Minibinder design against a Kocuria nucleoside deaminase

The starting design is a 78-residue minibinder that lays its three strands against a nucleoside deaminase from Kocuria, with its first helix and several loops adding contacts. None of what follows has been tested at the bench: structures and outcomes alike are computed predictions.

Target sequence: MTENPLTDAETALLRRSVEIAAAAREAGNHPFGALVADEYGEIVAEAGNHALPPDGDPTQHAELRAVAAAVRAIGPERMRRATLFTSAEPCAMCTGAAYWTGVGRIVYGLAESSLLALTGAHEQNPTLDLPCREVLRHGQREIAVLGPRLEDEAARVHEGYWV

Starting binder sequence: DEELEEVLRAVIRDEGFRNVEILEIERISIKQRRRGRPVEVDIYKVKFRDLDTGEVESAFITDEQVERMRRRLRREQQ

Structure prediction before any mutation:
Amino acid sequence: MTENPLTDAETALLRRSVEIAAAAREAGNHPFGALVADEYGEIVAEAGNHALPPDGDPTQHAELRAVAAAVRAIGPERMRRATLFTSAEPCAMCTGAAYWTGVGRIVYGLAESSLLALTGAHEQNPTLDLPCREVLRHGQREIAVLGPRLEDEAARVHEGYWV
Amino acid sequence: DEELEEVLRAVIRDEGFRNVEILEIERISIKQRRRGRPVEVDIYKVKFRDLDTGEVESAFITDEQVERMRRRLRREQQ
């Protein structure tokens, strides 16, 4: 749902996920970044995309890595009150990771439709055409989803990358 | 073009923004790679205000999305 504005603190956290995306790009990975913040707004895990060789594999998306690290750091009870902030709308795989790790809320920057418009179905970034809200609708608990937000800023990390 | 604005508002509404005011429509040229071949495509960059939250956001929208929505809206008016 996109009806409630983000607080200044939440906006700063989302912007931080975009900064992580930029760092992932600088390191030679796809430009995606994510973090998990607890109920007090404290970052408990950060991750960028790490999908490219030699050290990565295609499942190492920023969101998946962030929620996996977060649940190990703070446990499943605290995850229910935590928020995943991510630079782009999570794919079905990452949405599943958020579901199984128990995060209570997802806030994303760049919509997948906007990303597709910018990338044109690039070979290294295929989409499943299965929105995160649709994935979560089949779940057994409620996870709040806010986004897209900060799309202009979130889009800039992709400029010139998918050519 | 008022028809284009109506179509773009409808596309943005499908993205979850129920009440919006279009602030700017920009036609931008971007470079992509499709099936291993370089291409240059034009897309819309739309700046808008979400009237429910007051936030200003942007969306990137393709010609295919616009044409699909244009056809949908014409059918709904029949």
């Amino acid at each position: 749902m996109t009806e409630n504005p983000l607080t200044d603190a939440e906006t700063a956290l989302l912007r931080r996920s975009v900064e992580i995306a930029a760092a992932a790009r600088e390191a030679g990975n796809h430009p995606f970044g994510a973090l998990v913040a607890d109920e007090y707004g404290e970052i408990v895990a950060e991750a960028g995309n790490h999908a490219l060789p030699p050290d990565g594999d295609p499942t190492q998306h920023a969101e998946l890595r962030a929620v996996a690290a977060a649940v190990r750091a703070i446990g499943p009870e605290r995850m229910r009150r935590a928020t995943l902030f991510t630079s782009a709308e999570p794919c079905a795989m990452c949405t599943g990771a958020a579901y199984w790790t128990g995060v209570g809320r997802i806030v994303y920057g760049l919509a997948e439709s906007s990303l597709l418009a910018l990338t044109g179905a690039h070979e290294q970034n295929p989409t499943l055409d299965l929105p995160c809200r649709e994935v979560l609708r089949h779940g057994q608990r409620e996870i709040a989803v806010l986004g897209p937000r900060l799309e202009d800023e979130a889009a800039r990390v992709h400029e010139g990358y998918w050519v | 073009d008022e028809e284009l604005e109506e179509v773009l508002r409808a596309v943005i509404r499908d993205e979850g923004f129920r009440n919006v005011e279009i602030l700017e429509i920009e036609r931008i040229s971007i470079k992509q790679r499709r099936r291993g071949r370089p291409v240059e495509v034009d897309i819309y960059k739309v700046k808008f205000r979400d009237l429910d939250t007051g936030e200003v956001e942007s969306a990137f929208i393709t010609d295919e999305q616009v044409e699909r929505m244009r056809r949908r809206l014409r059918r709904e008016q029949q």

Binder residues Ile30, Gln32, Ile43, Phe60 and Thr62 gather around the target helix carrying Ser114, Ala117 and Leu118. The binder's Glu55 and Glu57 meet the target loop around Arg149, its Lys45 forms a salt bridge with target Asp152, and its Arg33 reaches the target's terminal Val163. Each candidate is compared with the parent sequence, meaning the best design up to that point.

The complex formed by the target and the binder bearing Phe17→Val is likely looser than with the parent sequence. From a binder loop, the phenylalanine rests against target Thr2 and Pro148, whereas valine makes no lasting contact. Losing this packing with nothing in return probably explains the result, and the substitution is dropped.

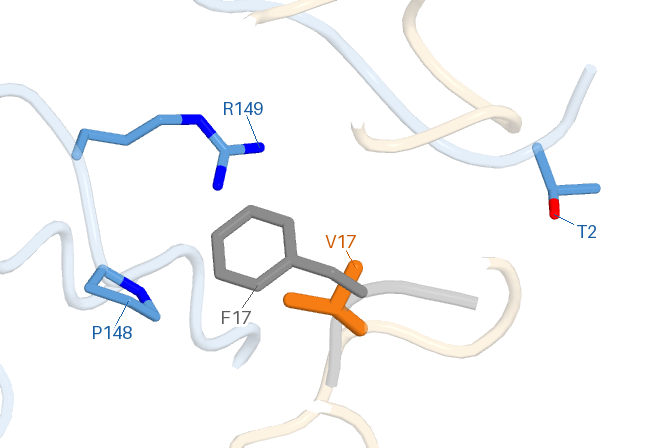
Phe17→Val, with the old side chain in gray, the new one in orange, and target Thr2, Pro148 and Arg149 in blue. Only one of the repeated predictions is pictured each time, with dashes for its possible hydrogen bonds; the text counts only contacts that most of the models share.

The modeled complex suggests that Ile30→Val, in the binder's first strand, tightens binding. Both side chains touch target Leu118, and binder Ile43 now reaches that leucine too. Trimming one carbon may let the hydrophobic cluster settle more closely around the target helix. Val30 is carried forward.

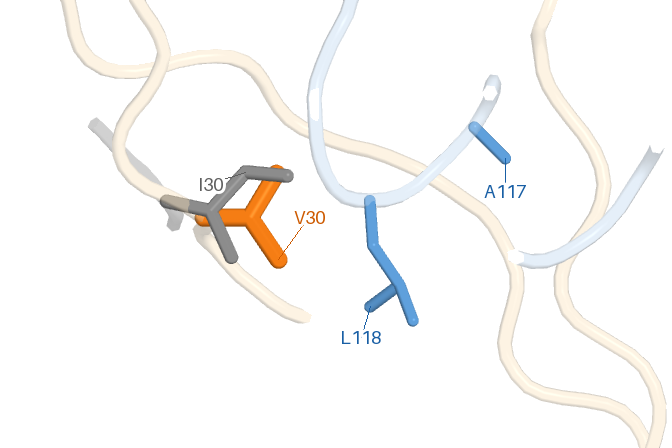
Ile30→Val beside target Ala117 and Leu118.

What Thr62→Ser produces is tighter predicted binding. This binder loop residue lies against target Ala117 before and after, so the contacts do not explain the gain, though an unbranched side chain may fit more easily. Ser62 joins the parent sequence.

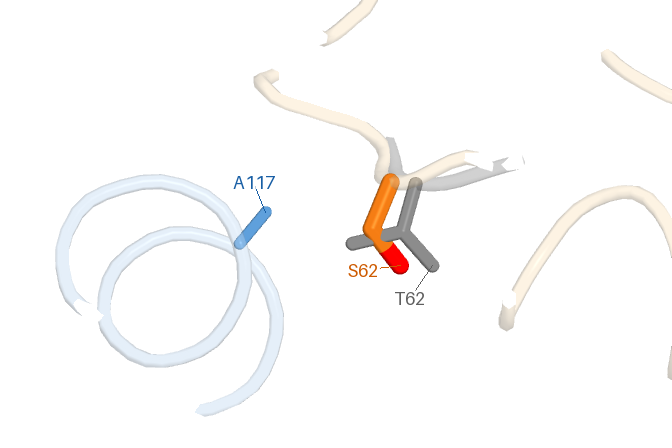
Thr62→Ser beside target Ala117.

With the parent sequence as the baseline, Ile43→Ala together with Glu57→Met greatly lowers computed affinity. In the binder's second strand, alanine gives up the isoleucine's hold on target Ala117 and Leu118. In the third, methionine lies on target Pro148, where glutamate lay along Arg149 and hydrogen-bonded to the Leu150 backbone. The binder shifts, picking up some other contacts but losing the bond from its Gln32 to the backbone of target Ala117. Either substitution could be responsible, and neither is kept.

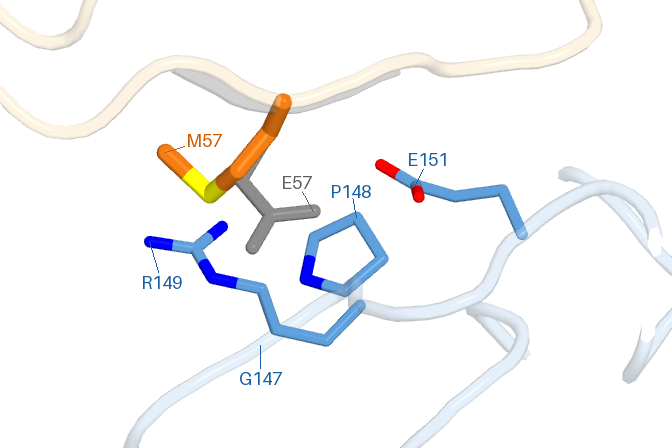
Glu57→Met with target Gly147, Pro148, Arg149 and Glu151, the old binder superimposed on the new pose.

Our model suggests that Phe60→Asn severely hinders recognition of the target. In the parent sequence, this third-strand ring sits among target Ser114, Leu118, Glu151 and Ala155, and its backbone bonds to Ser114. With asparagine, the binder cannot be placed reliably. A small polar amide presumably cannot replace a ring that spans two target helices, so Phe60 stays.

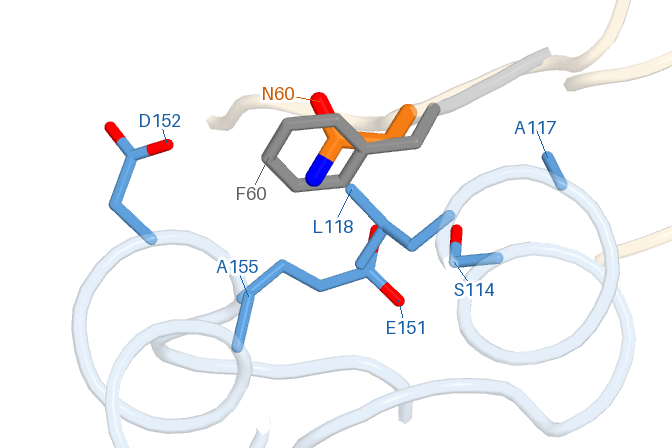
Phe60→Asn overlaid on the earlier pose, with target Ser114, Ala117, Leu118, Glu151, Asp152 and Ala155.

After Ser58→Thr, predicted affinity holds. Either residue, in the binder's third strand, only grazes target Glu151 and Asp152, so the added methyl group seems to have little to gain or disturb. The parent sequence keeps serine.

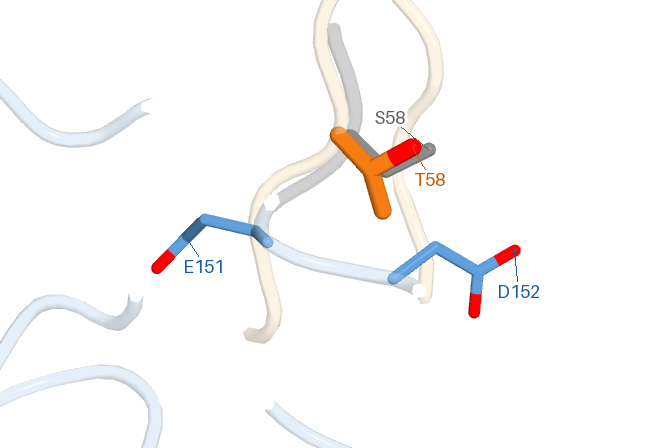
Ser58→Thr near target Glu151 and Asp152.

The complex formed by the candidate bearing Gln65→Ala is likely about as tight as that of the parent sequence. The glutamine, in the binder's second helix, brushes target Ser113 and Ala117, while alanine makes no consistent contact. So light a touch appears to contribute little, and the substitution is not adopted.

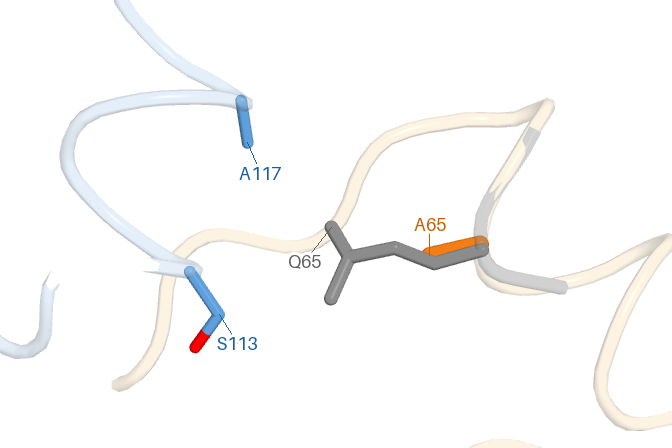
Gln65→Ala near target Ser113 and Ala117.

Modeling suggests that Gln32→Val with Ile43→Tyr loosens binding sharply. In the parent sequence, binder Gln32 reaches from the first strand to bond with the backbone of target Ala117 and touch Thr119, while binder Ile43 covers target Ala117 and Leu118. The candidate has no dependable placement on the target. Valine has no side chain amide to make that bond, and tyrosine may crowd the helix, but the two effects cannot be separated. Both substitutions are discarded.

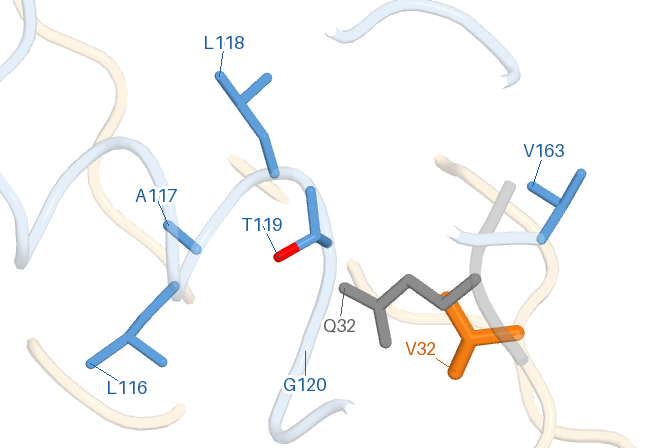
Gln32→Val overlaid on the earlier pose, with target Leu116 through Gly120 and Val163.

What Glu15→Arg and Phe17→Asp jointly produce is tighter modeled binding. Glutamate, in the binder's first helix, hydrogen-bonds to target Ser113. Arginine bonds to and lies against both Ser113 and Ser114, while its backbone bonds to target Tyr108 and Arg133. Binder Asp17 loses the phenylalanine's contact with target Pro148, but the neighboring binder Arg18 now bonds to that proline's backbone and leans on target Arg149, despite their like charges. Binder Phe60 loses its backbone bond to target Ser114. The new polar network plausibly outweighs the losses, although neither substitution can be credited alone. Both are carried forward.

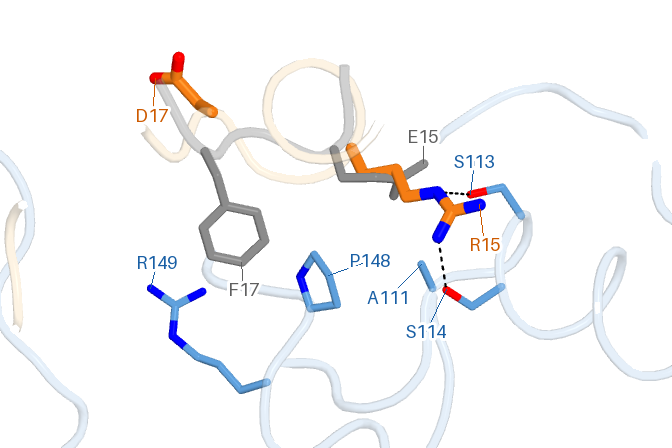
Glu15→Arg and Phe17→Asp with target Ala111, Ser113, Ser114, Pro148 and Arg149.

Against this new parent sequence, Gly16→Phe with Gln32→Lys lowers expected affinity by a wide margin. The glycine, in the binder's first helix, only skims target Arg133, Gly147 and Pro148, whereas phenylalanine presses on Ala111 and Pro148. Binder Arg15 trades its bonds to target Ser113 and Ser114 for a salt bridge with Asp129, and binder Phe60 regains its backbone bond. Binder Lys32 keeps the glutamine's contacts with target Ala117, Thr119 and Gly120. Bulk at position 16 may displace the arginine, but a cost from the lysine's charge cannot be excluded. Neither is kept.

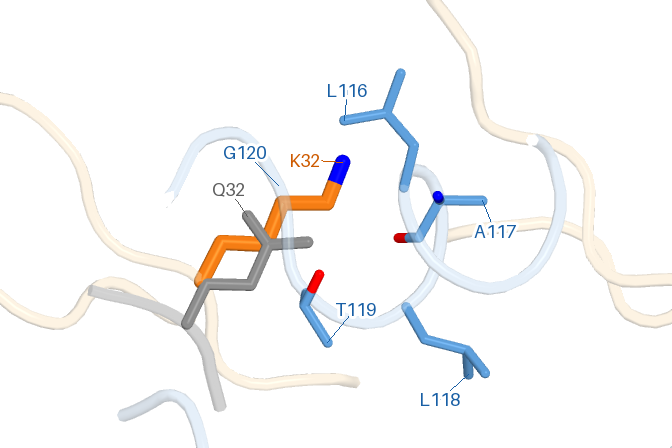
Gln32→Lys with target Leu116 through Gly120.

The model indicates that Arg33→Ile with Gln65→Met strongly hinders recognition. In the binder's first strand, isoleucine still touches target His122 but loses the arginine's packing on Val163 and its bond to that residue's backbone. Binder Gln65, which in the current parent sequence bonds to the backbone of target Ser113, becomes a methionine that simply rests on Ser113 and Ala117. The earlier tolerance of alanine at position 65 points toward Arg33 as the greater loss, though that comparison involves a different parent sequence. Both original residues stay.

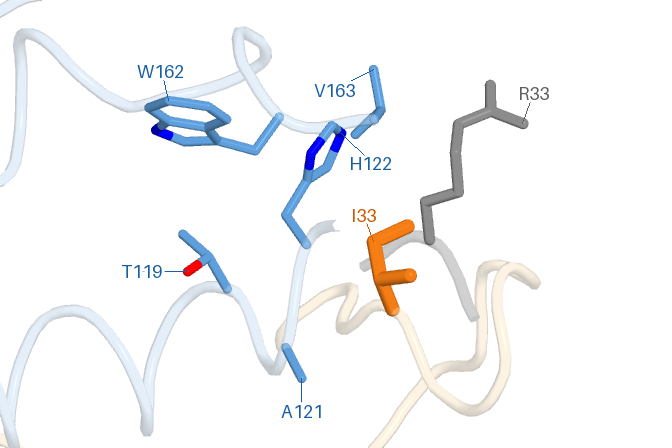
Arg33→Ile with target Thr119, Ala121, His122, Trp162 and Val163.

With Glu57→Asp, computed affinity holds. The shorter acid still lies against target Arg149 and bonds to the Leu150 backbone, and it adds a bond to the Glu151 backbone. Elsewhere, binder Asp17 pairs with target Arg133 and binder Gln32 touches target Leu118, while binder Arg15 no longer rests on target Ser114. A carboxylate of either length appears to suit this target loop. The parent sequence keeps glutamate.

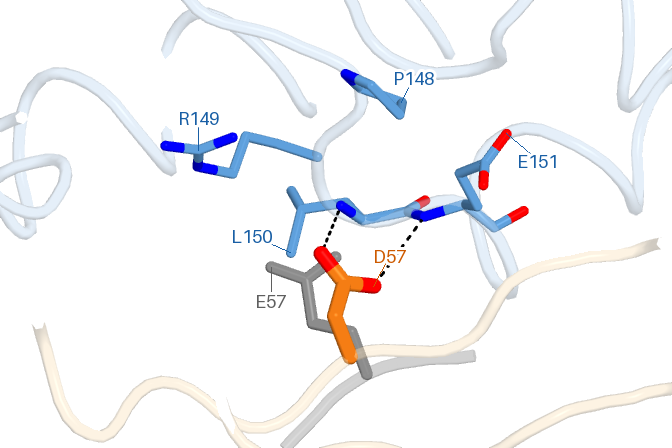
Glu57→Asp with target Pro148, Arg149, Leu150 and Glu151.

The complex with the binder bearing Ser62→Ala is likely no different in strength from that of the parent sequence. Alanine meets target Ala117 just as serine does. This suggests that the hydroxyl is dispensable and that serine's edge over threonine comes from its smaller size. Ser62 remains.

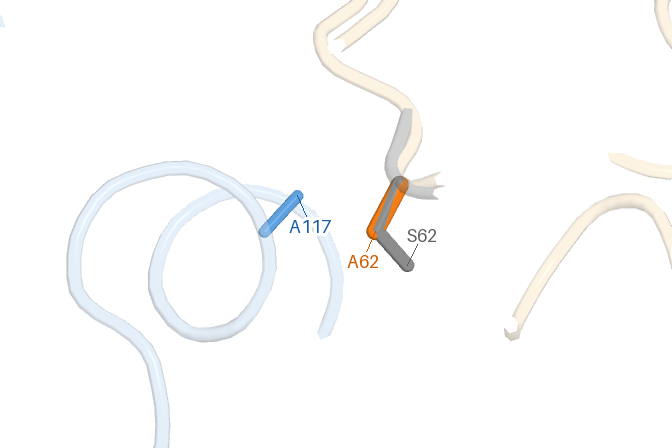
Ser62→Ala beside target Ala117.

The modeled complex suggests that Arg15→Lys loosens binding. Lysine keeps a hydrogen bond to target Ser114 and the backbone bond to Arg133, and it touches Pro148. It loses the bonds to target Ser113 and Tyr108, along with the packing on both serines. Arginine's broad guanidinium group can probably engage the serines together in a way that a single amine cannot, so positive charge alone seems insufficient. Arg15 stays.

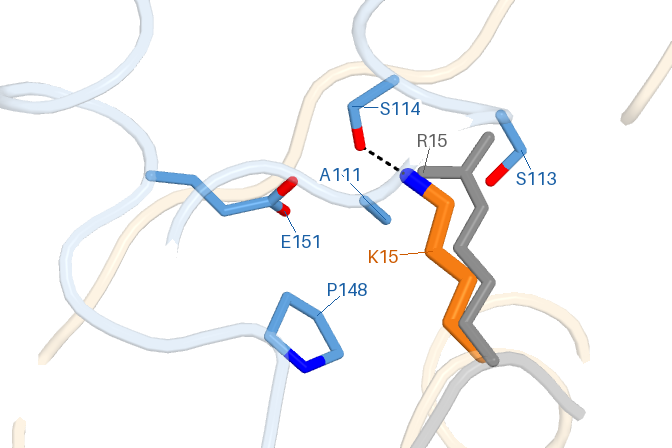
Arg15→Lys with target Ala111, Ser113, Ser114, Pro148 and Glu151.

What Ile43→Trp produces is much weaker predicted binding. Isoleucine fits against target Ala117 and Leu118, but with tryptophan no trustworthy arrangement of the complex emerges. The indole is probably too large for the space. The candidates carrying alanine or tyrosine here, although each has a second substitution, also fit a need for a medium-sized aliphatic residue. Ile43 is retained.

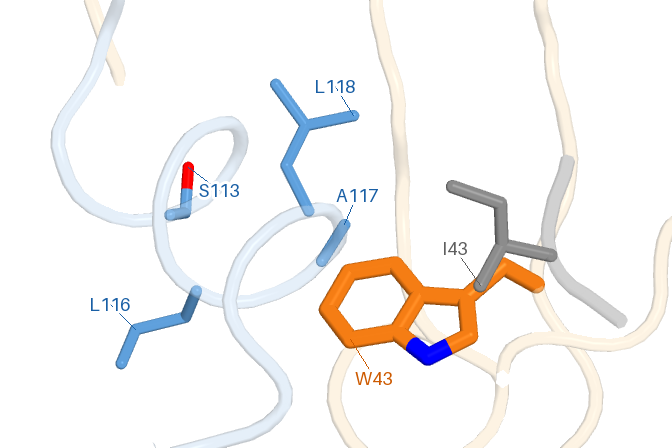
Ile43→Trp overlaid on the earlier pose, with target Ser113, Leu116, Ala117 and Leu118.

Relative to the parent sequence, Glu57→Tyr lowers predicted affinity. Tyrosine lies along target Arg149 and hydrogen-bonds to it, but the bond to the Leu150 backbone disappears. Binder Arg18 loses its hold on target Pro148 and Arg149, and binder Arg15 its packing on target Ser114. New contacts from binder Gln32 to target Leu118 and from the binder's Phe60 backbone to target Ser114 apparently do not compensate. Since aspartate is tolerated, the missing carboxylate is a likely cause. The substitution is dropped.

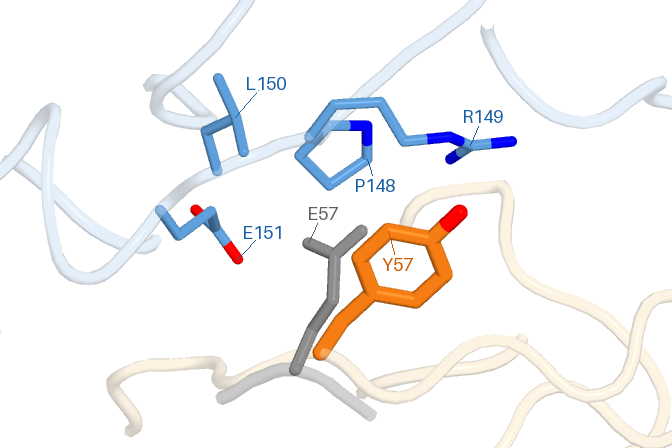
Glu57→Tyr with target Pro148, Arg149, Leu150 and Glu151.

The best design overall carries Glu15→Arg, Phe17→Asp, Ile30→Val and Thr62→Ser. It is predicted to bind far better than the starting design, and its interface is modeled with confidence.

Final binder sequence: DEELEEVLRAVIRDRGDRNVEILEIERISVKQRRRGRPVEVDIYKVKFRDLDTGEVESAFISDEQVERMRRRLRREQQ

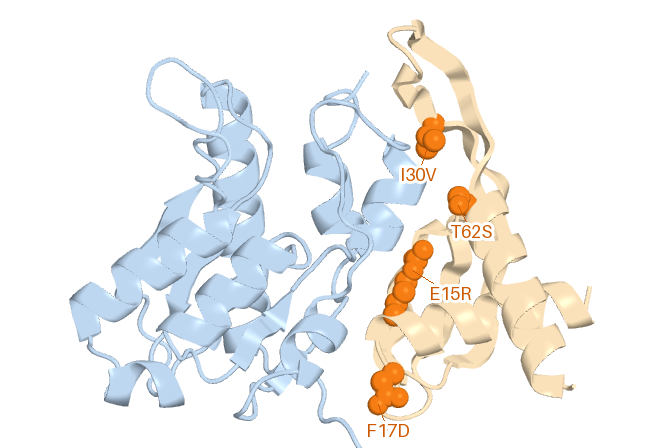
The whole final complex, with the target in pale blue, the binder in pale orange, and side chains that differ from the start as orange spheres.

The predictions favor a closely fitted hydrophobic patch over target Ala117 and Leu118. On the binder, this means phenylalanine at 60, isoleucine at 43, valine at 30, and a small unbranched residue, serine or alanine, at 62. Around that patch they favor hydrogen-bonding side chains: arginine at 15 for target Ser113 and Ser114, and an acid at 57 for the backbone beside target Arg149. The binder's Gly16, Gln32 and Arg33 also look worth keeping, though that evidence comes only from paired substitutions. Threonine at 58 and alanine at 65 make little difference where tried.

The changes to avoid in the binder, according to the predictions, are large aromatics at 43 and probably a very small residue there, a small polar residue at 60, lysine in place of Arg15, and loss of the acid at 57. Giving up Phe17 is favored only in the candidate that also brings in Arg15 and gains new contacts nearby.